# A nanobody at the charged face of a RidA protein

How do you get a protein to settle on a surface that water already suits so well? Our target is a bacterial RidA family protein, and the site is a helical face with an adjoining loop, where arginines, acids and amides surround a few nonpolar side chains. A binder has to make up for the water it strips from those polar groups.

Here is the target: MSHHLEYVHGAGDDPRYNMPYTPAIKVHSGKLVYLAGVTAAPIYHSHPHVPAEFDGIPTDPGAQAELTMRNLRNVLRAAGGDLDDVVELTRFIVDLDKNQDAINAVMARHLGTHRPASTSVEVVRLATDPRLVLELAAVAAVPA

And here is our starting nanobody: EVQLVESGGGLVQAGGSLRLSCVASGITFDDYVMAWYRQPPGNERDWVATIYKDSAYYADSVKGRFTVSRDNAKNTLYLQMNSLEPEDTATYYCWDLDDAIWGQGTLVTVSS

A model of the two together, with the target as the first chain:
Amino acid sequence: MSHHLEYVHGAGDDPRYNMPYTPAIKVHSGKLVYLAGVTAAPIYHSHPHVPAEFDGIPTDPGAQAELTMRNLRNVLRAAGGDLDDVVELTRFIVDLDKNQDAINAVMARHLGTHRPASTSVEVVRLATDPRLVLELAAVAAVPA
Amino acid sequence: EVQLVESGGGLVQAGGSLRLSCVASGITFDDYVMAWYRQPPGNERDWVATIYKDSAYYADSVKGRFTVSRDNAKNTLYLQMNSLEPEDTATYYCWDLDDAIWGQGTLVTVSS
């Protein structure tokens, strides 16, 4: 856990429950980084879209989550941070019941003990390519 | 300059096995996301397998028959293909997510 971040729990919270997120994170210092949505697709790609550029999107939700977390880490590293600096995540998931367990397992391994504030919702589709099943919106606080 | 060179393709009878190799140059392999794709004749490229460190993921059509692995000391990615079927006939490509590059491909033909 990064020293510039403070996990905030409500009164009466029971630590015996496995909580994959923290209700709130208080940022004591650092620079805020607002990330564009990250998926298993290449971060940079042609506009208008060239379909062949998306051939690298695997169909498996675990494989997509792996690529998504790798892309997320790459953007955070470019901003001078890492995954431990993520304050808030929003997860957009296609076909949530089918896909969430594989996505959760991959994300937990990458996040380790870090618990960003998090929201998850099911969506009908994701914008960049119809094969995508996961998109992450993130806010981070990177130490100075 | 990053390059990926696949090898190990060939003609094999149904039920047989092949091991494909992909040698990467110009990178230090061990923190990369690497993958295998295949392109059947006259069709689009299909994802086959992805590996990152100790985690491997497979398309449903190859689970239990194919195994992806890596040797970081040799900068080499492997695809062990067992119980091959005619439907596995394709050009197999190595993919490097971090550099967004493909290899030249290696042809696998599975005869019935």
């Amino acid at each position: 856990m990064s020293h510039h971040l403070e996990y905030v729990h409500g009164a009466g919270d029971d630590p015996r429950y496995n909580m994959p997120y923290t209700p709130a994170i208080k940022v004591h210092s650092g620079k805020l980084v607002y990330l564009a949505g990250v998926t298993a697709a290449p971060i940079y790609h042609s506009h208008p879209h060239v379909p062949a550029e998306f051939d690298g999107i695997p169909t498996d939700p675990g494989a997509q989550a792996e690529l998504t977390m790798r892309n997320l880490r790459n953007v955070l590293r470019a901003a001078g941070g890492d995954l431990d600096d993520v304050v808030e995540l929003t997860r957009f998931i296609v076909d949530l019941d089918k896909n969430q367990d594989a996505i959760n397992a991959v994300m937990a391994r990458h996040l380790g003990t870090h618990r960003p504030a998090s929201t998850s919702v099911e969506v009908v589709r994701l914008a960049t390519d119809p094969r995508l099943v996961l998109e992450l919106a993130a806010v981070a606080a990177v130490p100075a | 300059e990053v390059q990926l060179v696949e090898s190990g393709g060939g003609l094999v009878q149904a039920g047989g096995s092949l091991r494909l190799s992909c040698v990467a140059s110009g990178i230090t392999f061990d923190d990369y996301v690497m993958a295998w794709y295949r392109q059947p004749p006259g069709n689009e490229r299909d994802w086959v397998a992805t590996i990152y460190k100790d985690s491997a993921y497979y398309a449903d059509s190859v689970k239990g028959r194919f195994t992806v692995s890596r040797d970081n000391a040799k900068n080499t990615l492997y695809l062990q293909m067992n119980s091959l079927e005619p439907e596995d006939t394709a050009t197999y490509y190595c993919w490097d997510l971090d550099d967004a590059i493909w290899g030249q491909g290696t042809l696998v033909t599975v005869s019935s």

Numbering runs sequentially along each chain, with no antibody scheme. The structures and binding effects we discuss come from a prediction model, so take them as informed guesses rather than measurements. Each variant is built on the current lead, the best design so far, and compared with it.

## The binding loops

We begin with S55R and Y57H in the nanobody's CDR2, plus L97N in CDR3. The starting design has no reliable pose, so we cannot say what the old residues touch. This variant is predicted to be deleterious. Its placement is also uncertain, leaving no contacts to explain the result.

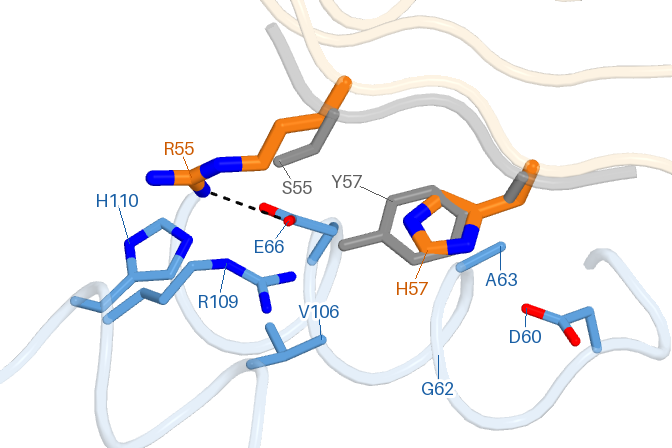
Binder edits Y57H and S55R near target E66 and R109, with old side chains gray, new ones orange and target residues blue. These views use one predicted model apiece and draw its polar contacts as dashes; the text follows the consensus of the predictions, so the two can differ.

Again from the start, we try V33F in CDR1 with Y52R and Y58R in CDR2, all at positions without known partners. The calculation disfavors the combination. There is still no trustworthy pose, and we cannot single out an edit.

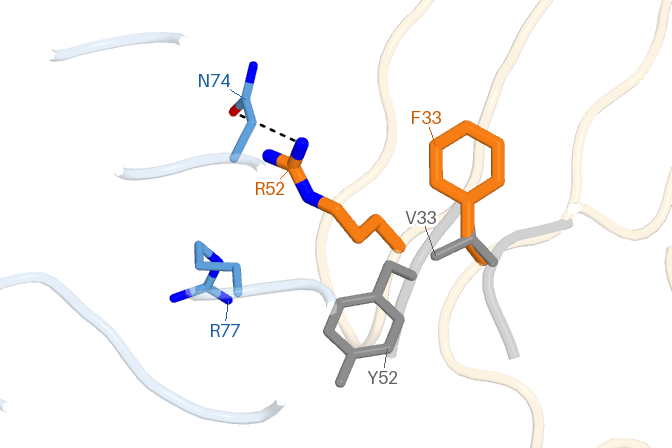
Y52R and V33F with target N74 and R77, the old binder laid onto the new pose.

Now take S55T alone, which adds a methyl group to that unplaced CDR2 serine. It is a better predicted binder and becomes the current lead. We now have a pose, although T55 only grazes the target's E66 and R109. Perhaps the branched side chain influences the loop's shape; such marginal contact explains little.

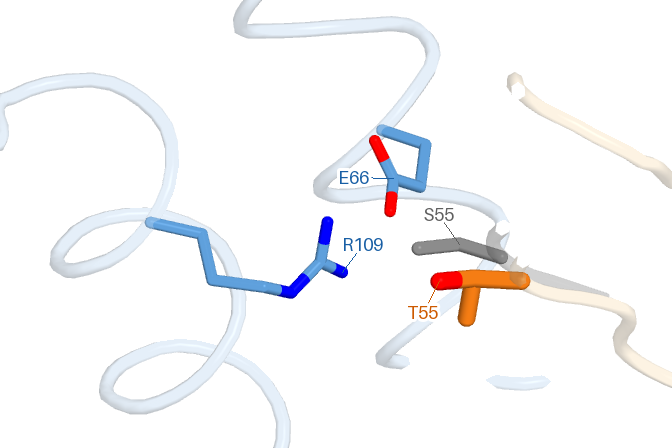
S55T beside target E66 and R109.

## Around the target's L67 and R70

Next come L97H and A100K in CDR3. The leucine rests against target L67 and R70, while the alanine has no regular partner. The pair is predicted to be neutral, so we keep the current lead. H97 holds L67 but gives up R70, and K100 reaches target P42. Elsewhere, binder Y52 gains packing on R70, while binder W95 leaves L67 and binder D98 loses its hydrogen bond to N74. Gains and losses may roughly cancel.

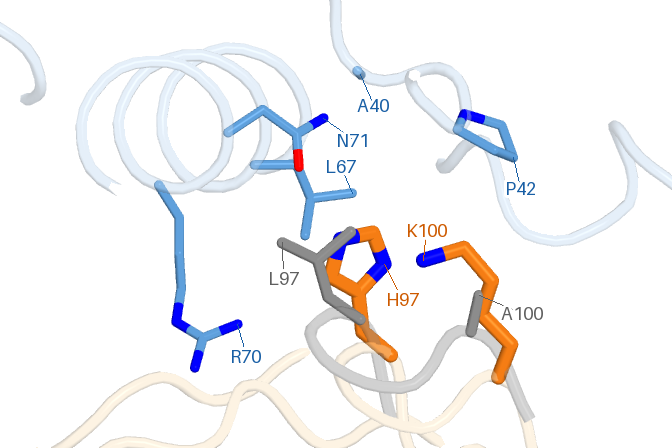
L97H and A100K with target P42, L67, R70 and N71.

V33A trims a CDR1 valine that also lies against target L67 and R70. This is a much poorer predicted binder, and the pose becomes unreliable. The valine's methyl groups probably fill space against the leucine and the arginine's hydrocarbon stem, which alanine is too short to do well.

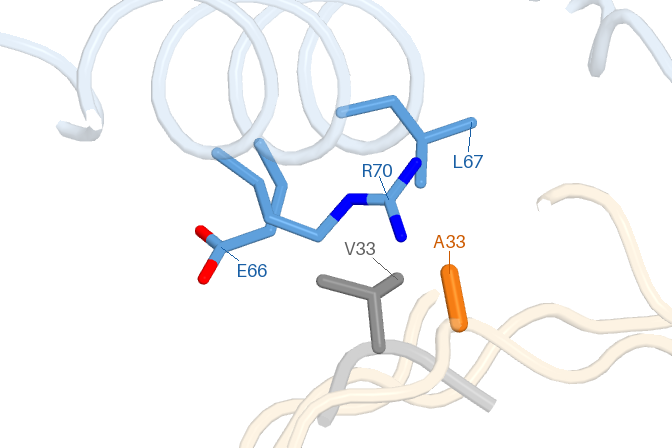
V33A near target E66, L67 and R70.

We now combine V33A with D31K and Y52H. Binder D31 forms salt bridges with target R70 and R77 and a backbone hydrogen bond to R70; binder Y52 packs against E66 and H110 and hydrogen-bonds to R73. The calculation strongly disfavors this variant, which has no dependable placement. A lysine facing arginines is plausibly repelled, but V33A alone could account for the result.

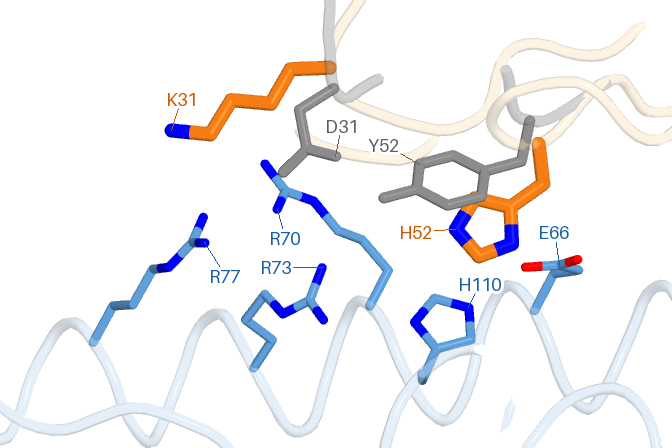
Y52H and D31K with target E66, R70, R73, R77 and H110, the variant laid onto the earlier pose.

Consider Y32R, T55A and D99S, one edit in each loop. Binder Y32 and D99 make no lasting contact, and T55 skims target E66 and R109. Together they are predicted to be beneficial, and all three enter the current lead. Binder D31 gains a salt bridge to R73, while binder Y57 loses its packing on D60. A55 still only skims the surface, S99 stays free, and R32 sits near the like charge of target R70. These contacts offer no clear explanation, and no single edit earns the credit.

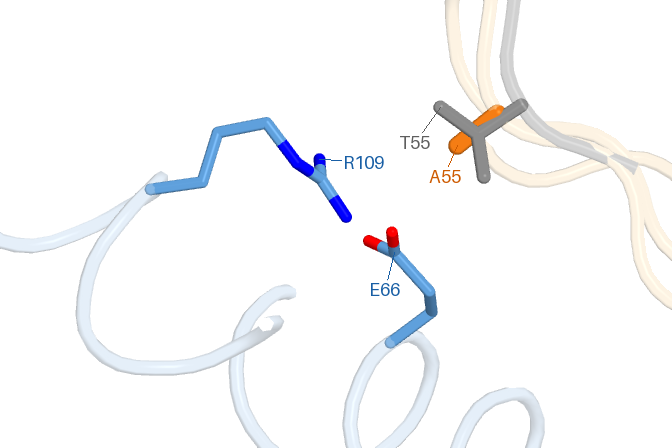
T55A beside target E66 and R109.

Then we pair D31T with L97P. Binder D31 now forms salt bridges with target R70, R73 and R77, and L97 covers L67 and R70. The predicted effect is severely deleterious, with no credible pose. Threonine removes the complementary charge, while proline shortens the side chain's reach and constrains the CDR3 backbone. Either could be responsible.

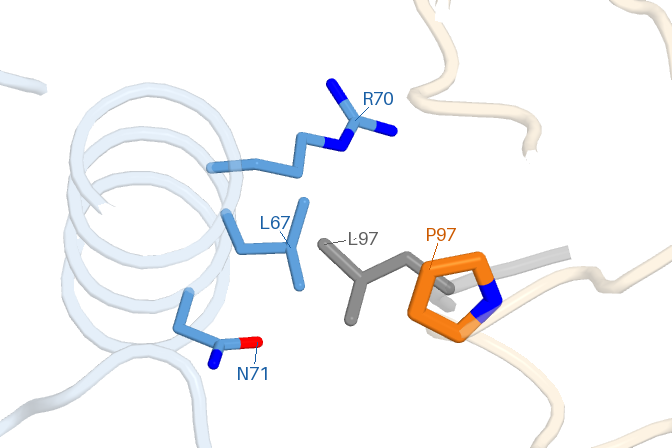
L97P with target L67, R70 and N71, the variant laid onto the earlier pose.

## CDR2 and the target's E66

Y57L replaces a binder tyrosine that lies over target G62, A63 and E66 and hydrogen-bonds to E66 and R109. It is heavily disfavored by the calculation, and the model no longer settles on a pose. Glycine and alanine leave a shallow stretch of helix that seems suited to a flat ring. Leucine keeps the hydrophobicity but has neither the ring nor the hydroxyl.

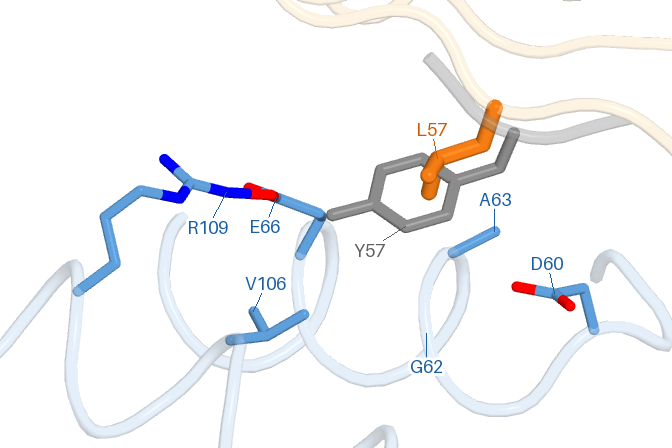
Y57L near target G62, A63, E66 and R109.

Y52V edits another CDR2 tyrosine, the one touching target E66 and H110 and hydrogen-bonding to R73. The calculation favors it, and it becomes the current lead. V52 retains only the packing on E66. Binder D54 gains a salt bridge to R109, while the D31 bridge to R73 and the Y57 hydrogen bond to R109 disappear. The smaller side chain may let the loop sit more comfortably, even as some contacts go.

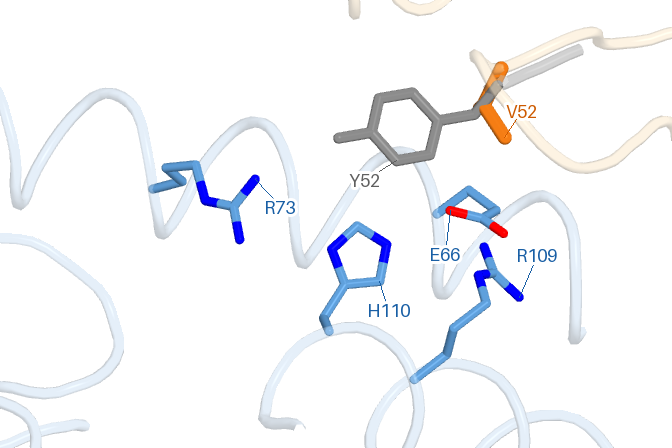
Y52V with target E66, R73, R109 and H110.

## CDR3 and CDR2 along the helix

D98N swaps an acid for an amide in CDR3, where the aspartate makes a salt bridge with target R70 and a hydrogen bond with N74. Predicted binding is far poorer, and the pose is no longer secure. Asparagine has nearly the same shape and can still hydrogen-bond, so the negative charge is probably what matters.

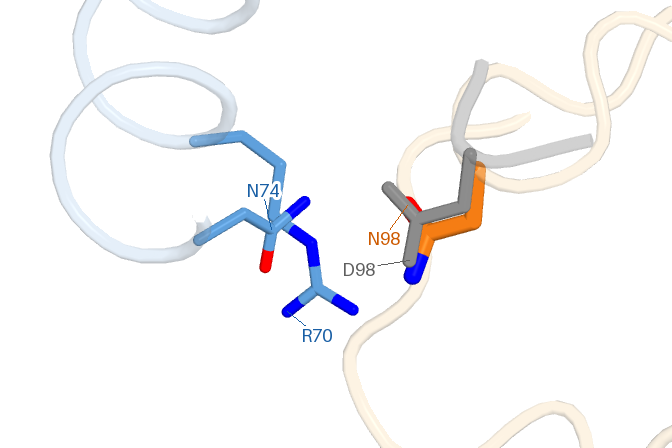
D98N with target R70 and N74, the variant laid onto the earlier pose.

With W95Y, we change a CDR3 tryptophan that spans the target's loop residue G56 and helix residue L67. This edit is predicted to be strongly deleterious. Y95 touches G56 but misses L67, and the salt bridges from binder D31 to R70 and binder D54 to R109 are lost. The larger ring system appears necessary to reach both loop and helix.

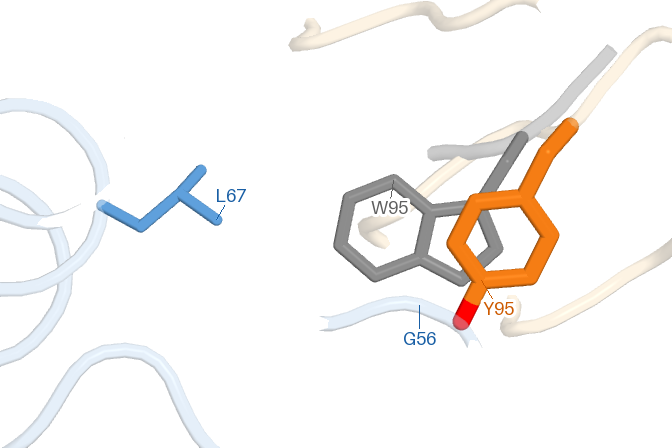
W95Y with target G56 and L67.

Back in CDR2, Y57R puts a positive charge in place of the ring that covers target G62 and A63 and both packs against and hydrogen-bonds to E66. The variant is a far poorer predicted binder, with no well-defined pose. Arginine could in principle pair with E66, but its flexible chain probably covers the shallow patch badly, and target R109 is nearby.

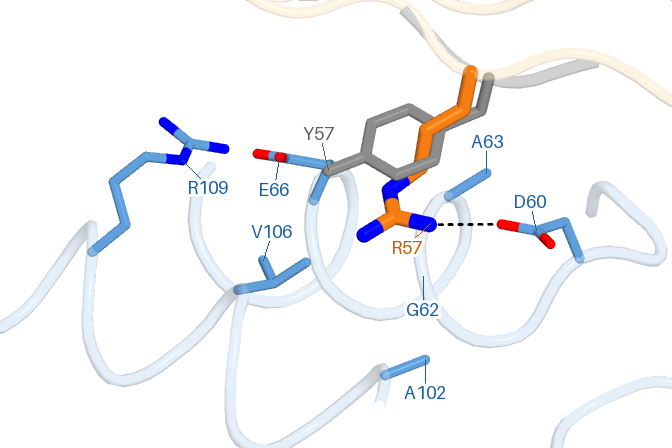
Y57R near target G62, A63, E66 and R109.

What about Y57R together with W95Y? The original rings cover target G62, A63 and E66, and target G56 and L67, respectively. The calculation again comes out strongly against the variant and cannot place it reliably. Each edit is disfavored alone, and nothing suggests that one compensates for the other.

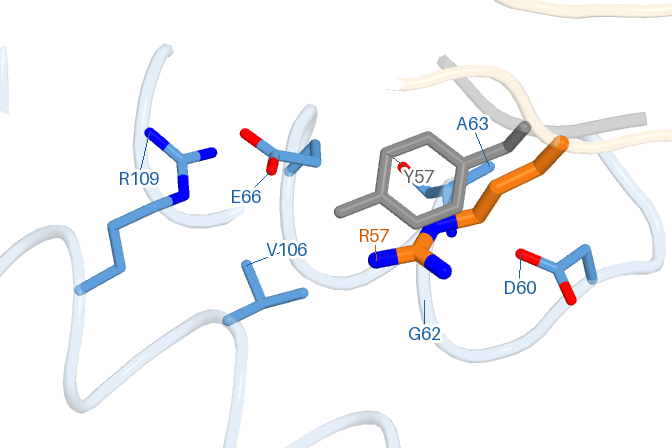
Y57R with target D60, G62, A63, E66, V106 and R109.

Our next variant joins V33A, at the valine against target L67 and R70, with V52Y, at the valine against E66. It is predicted to be deleterious. A33 hardly reaches its partners, while Y52 packs on E66 and R70. The salt bridges from binder D31 and D54 disappear, and binder K53 comes near the like charge of target R73. A pose does survive, but the result agrees with the single edits, which favor valine at both positions.

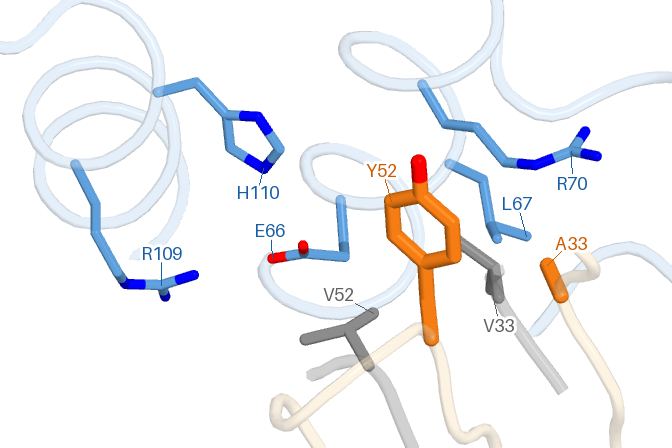
V52Y and V33A with target E66, L67, R70, R109 and H110.

Y57I offers a branched hydrocarbon in place of the tyrosine on target G62, A63 and E66. It is strongly disfavored, and its predicted placement is uncertain. As with leucine, nonpolar bulk seems insufficient, though we cannot separate the loss of the ring from the loss of its hydrogen bond to E66.

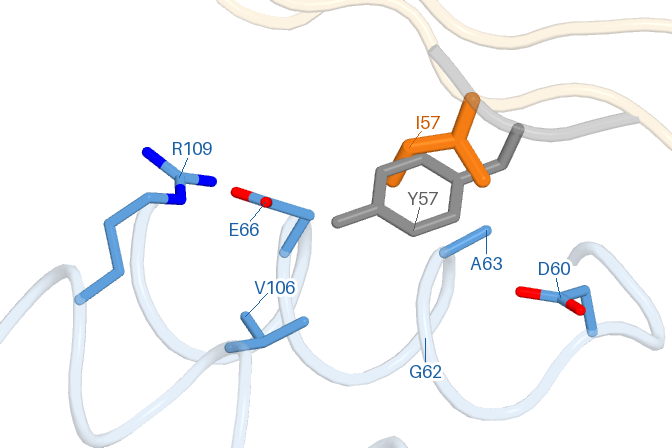
Y57I near target G62, A63, E66 and R109.

## The central helix and its polar edges

Now look at M34L with L97Q. Binder M34, in CDR1, has no consistent target contact, while L97 at this point packs against target L67, R70 and N71. This is a better predicted binder, and both edits join the current lead. Q97 keeps the packing on L67 and R70, and its new hydrogen bonds go to N71 and the backbone of L67. Binder D98 also gains packing on R70. Glutamine plausibly suits this mixed pocket by placing an amide at the end of a nonpolar stem. L34 makes no steady contact, but it could act indirectly, so the credit stays with the pair.

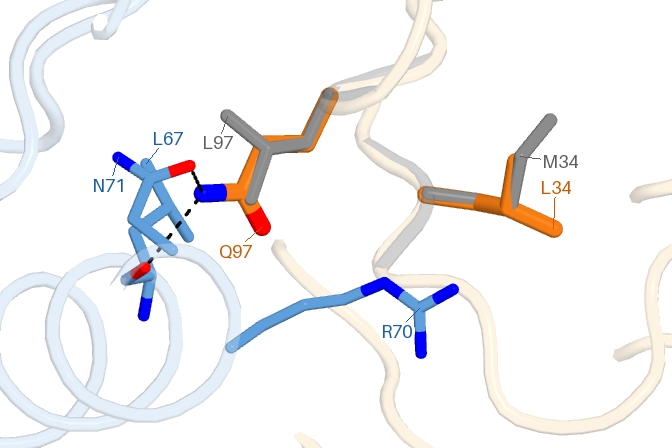
L97Q and M34L with target L67, R70 and N71.

We also have D31E, V52P and Y57D. Binder D31 holds target R70 through a salt bridge and a backbone hydrogen bond, V52 rests on E66, and Y57 covers G62, A63 and E66. The combination is predicted to be highly deleterious and yields no convincing pose. Aspartate at 57 removes the ring and would put an acid near E66, though the proline or the longer glutamate may contribute too.

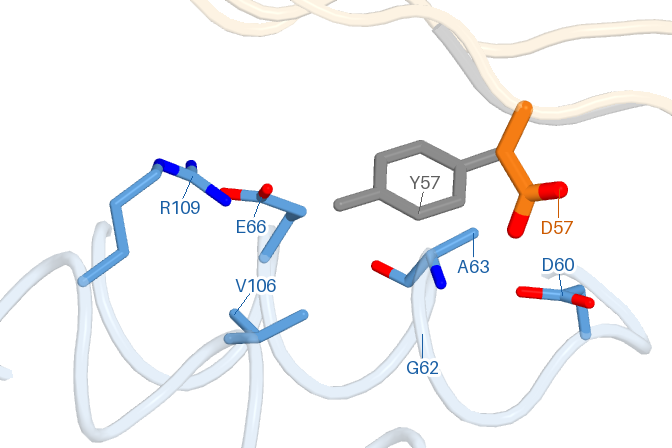
Y57D with target D60, G62, A63 and E66, the variant laid onto the earlier pose.

## The interface as a whole

The best design overall carries Y32R, M34L, Y52V, S55A, L97Q and D99S. It is a far better predicted binder than the start, and its interface is modelled with confidence.

Its sequence is: EVQLVESGGGLVQAGGSLRLSCVASGITFDDRVLAWYRQPPGNERDWVATIVKDAAYYADSVKGRFTVSRDNAKNTLYLQMNSLEPEDTATYYCWDQDSAIWGQGTLVTVSS

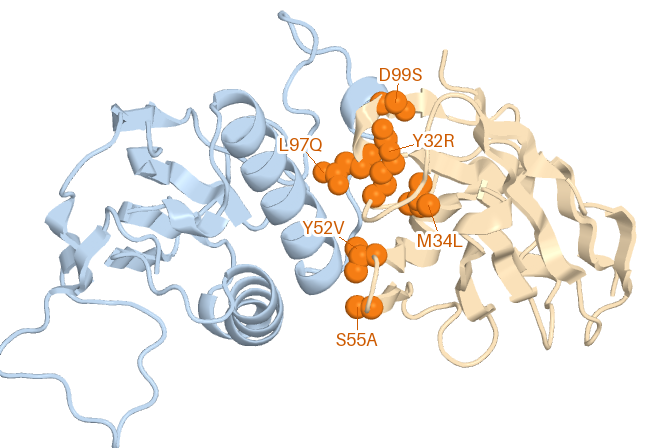
The whole final complex, with the target pale blue, the binder pale orange and side chains that differ from the start as orange spheres.

So what does this target want? The predictions favor close nonpolar packing around its L67, supplied by a valine at binder position 33 and a tryptophan at 95. They favor tyrosine at 57, covering target G62 and A63 and hydrogen-bonding to E66, with a compact valine at 52 beside it. The binder's framework Y37, W47 and W102 extend the contact over the target's loop from D55 to D60, though these positions are untested.

On the polar side, the predictions favor negative charge facing target R70. The evidence is clearest for aspartate at binder position 98, since the aspartate at 31 is only ever edited alongside other residues. Glutamine at 97, introduced together with M34L, offers both packing and hydrogen bonds near target L67 and N71.

The calculations argue against shrinking binder positions 33 or 95, neutralizing 98, restoring tyrosine at 52, or trading the tyrosine at 57 for an aliphatic or charged side chain.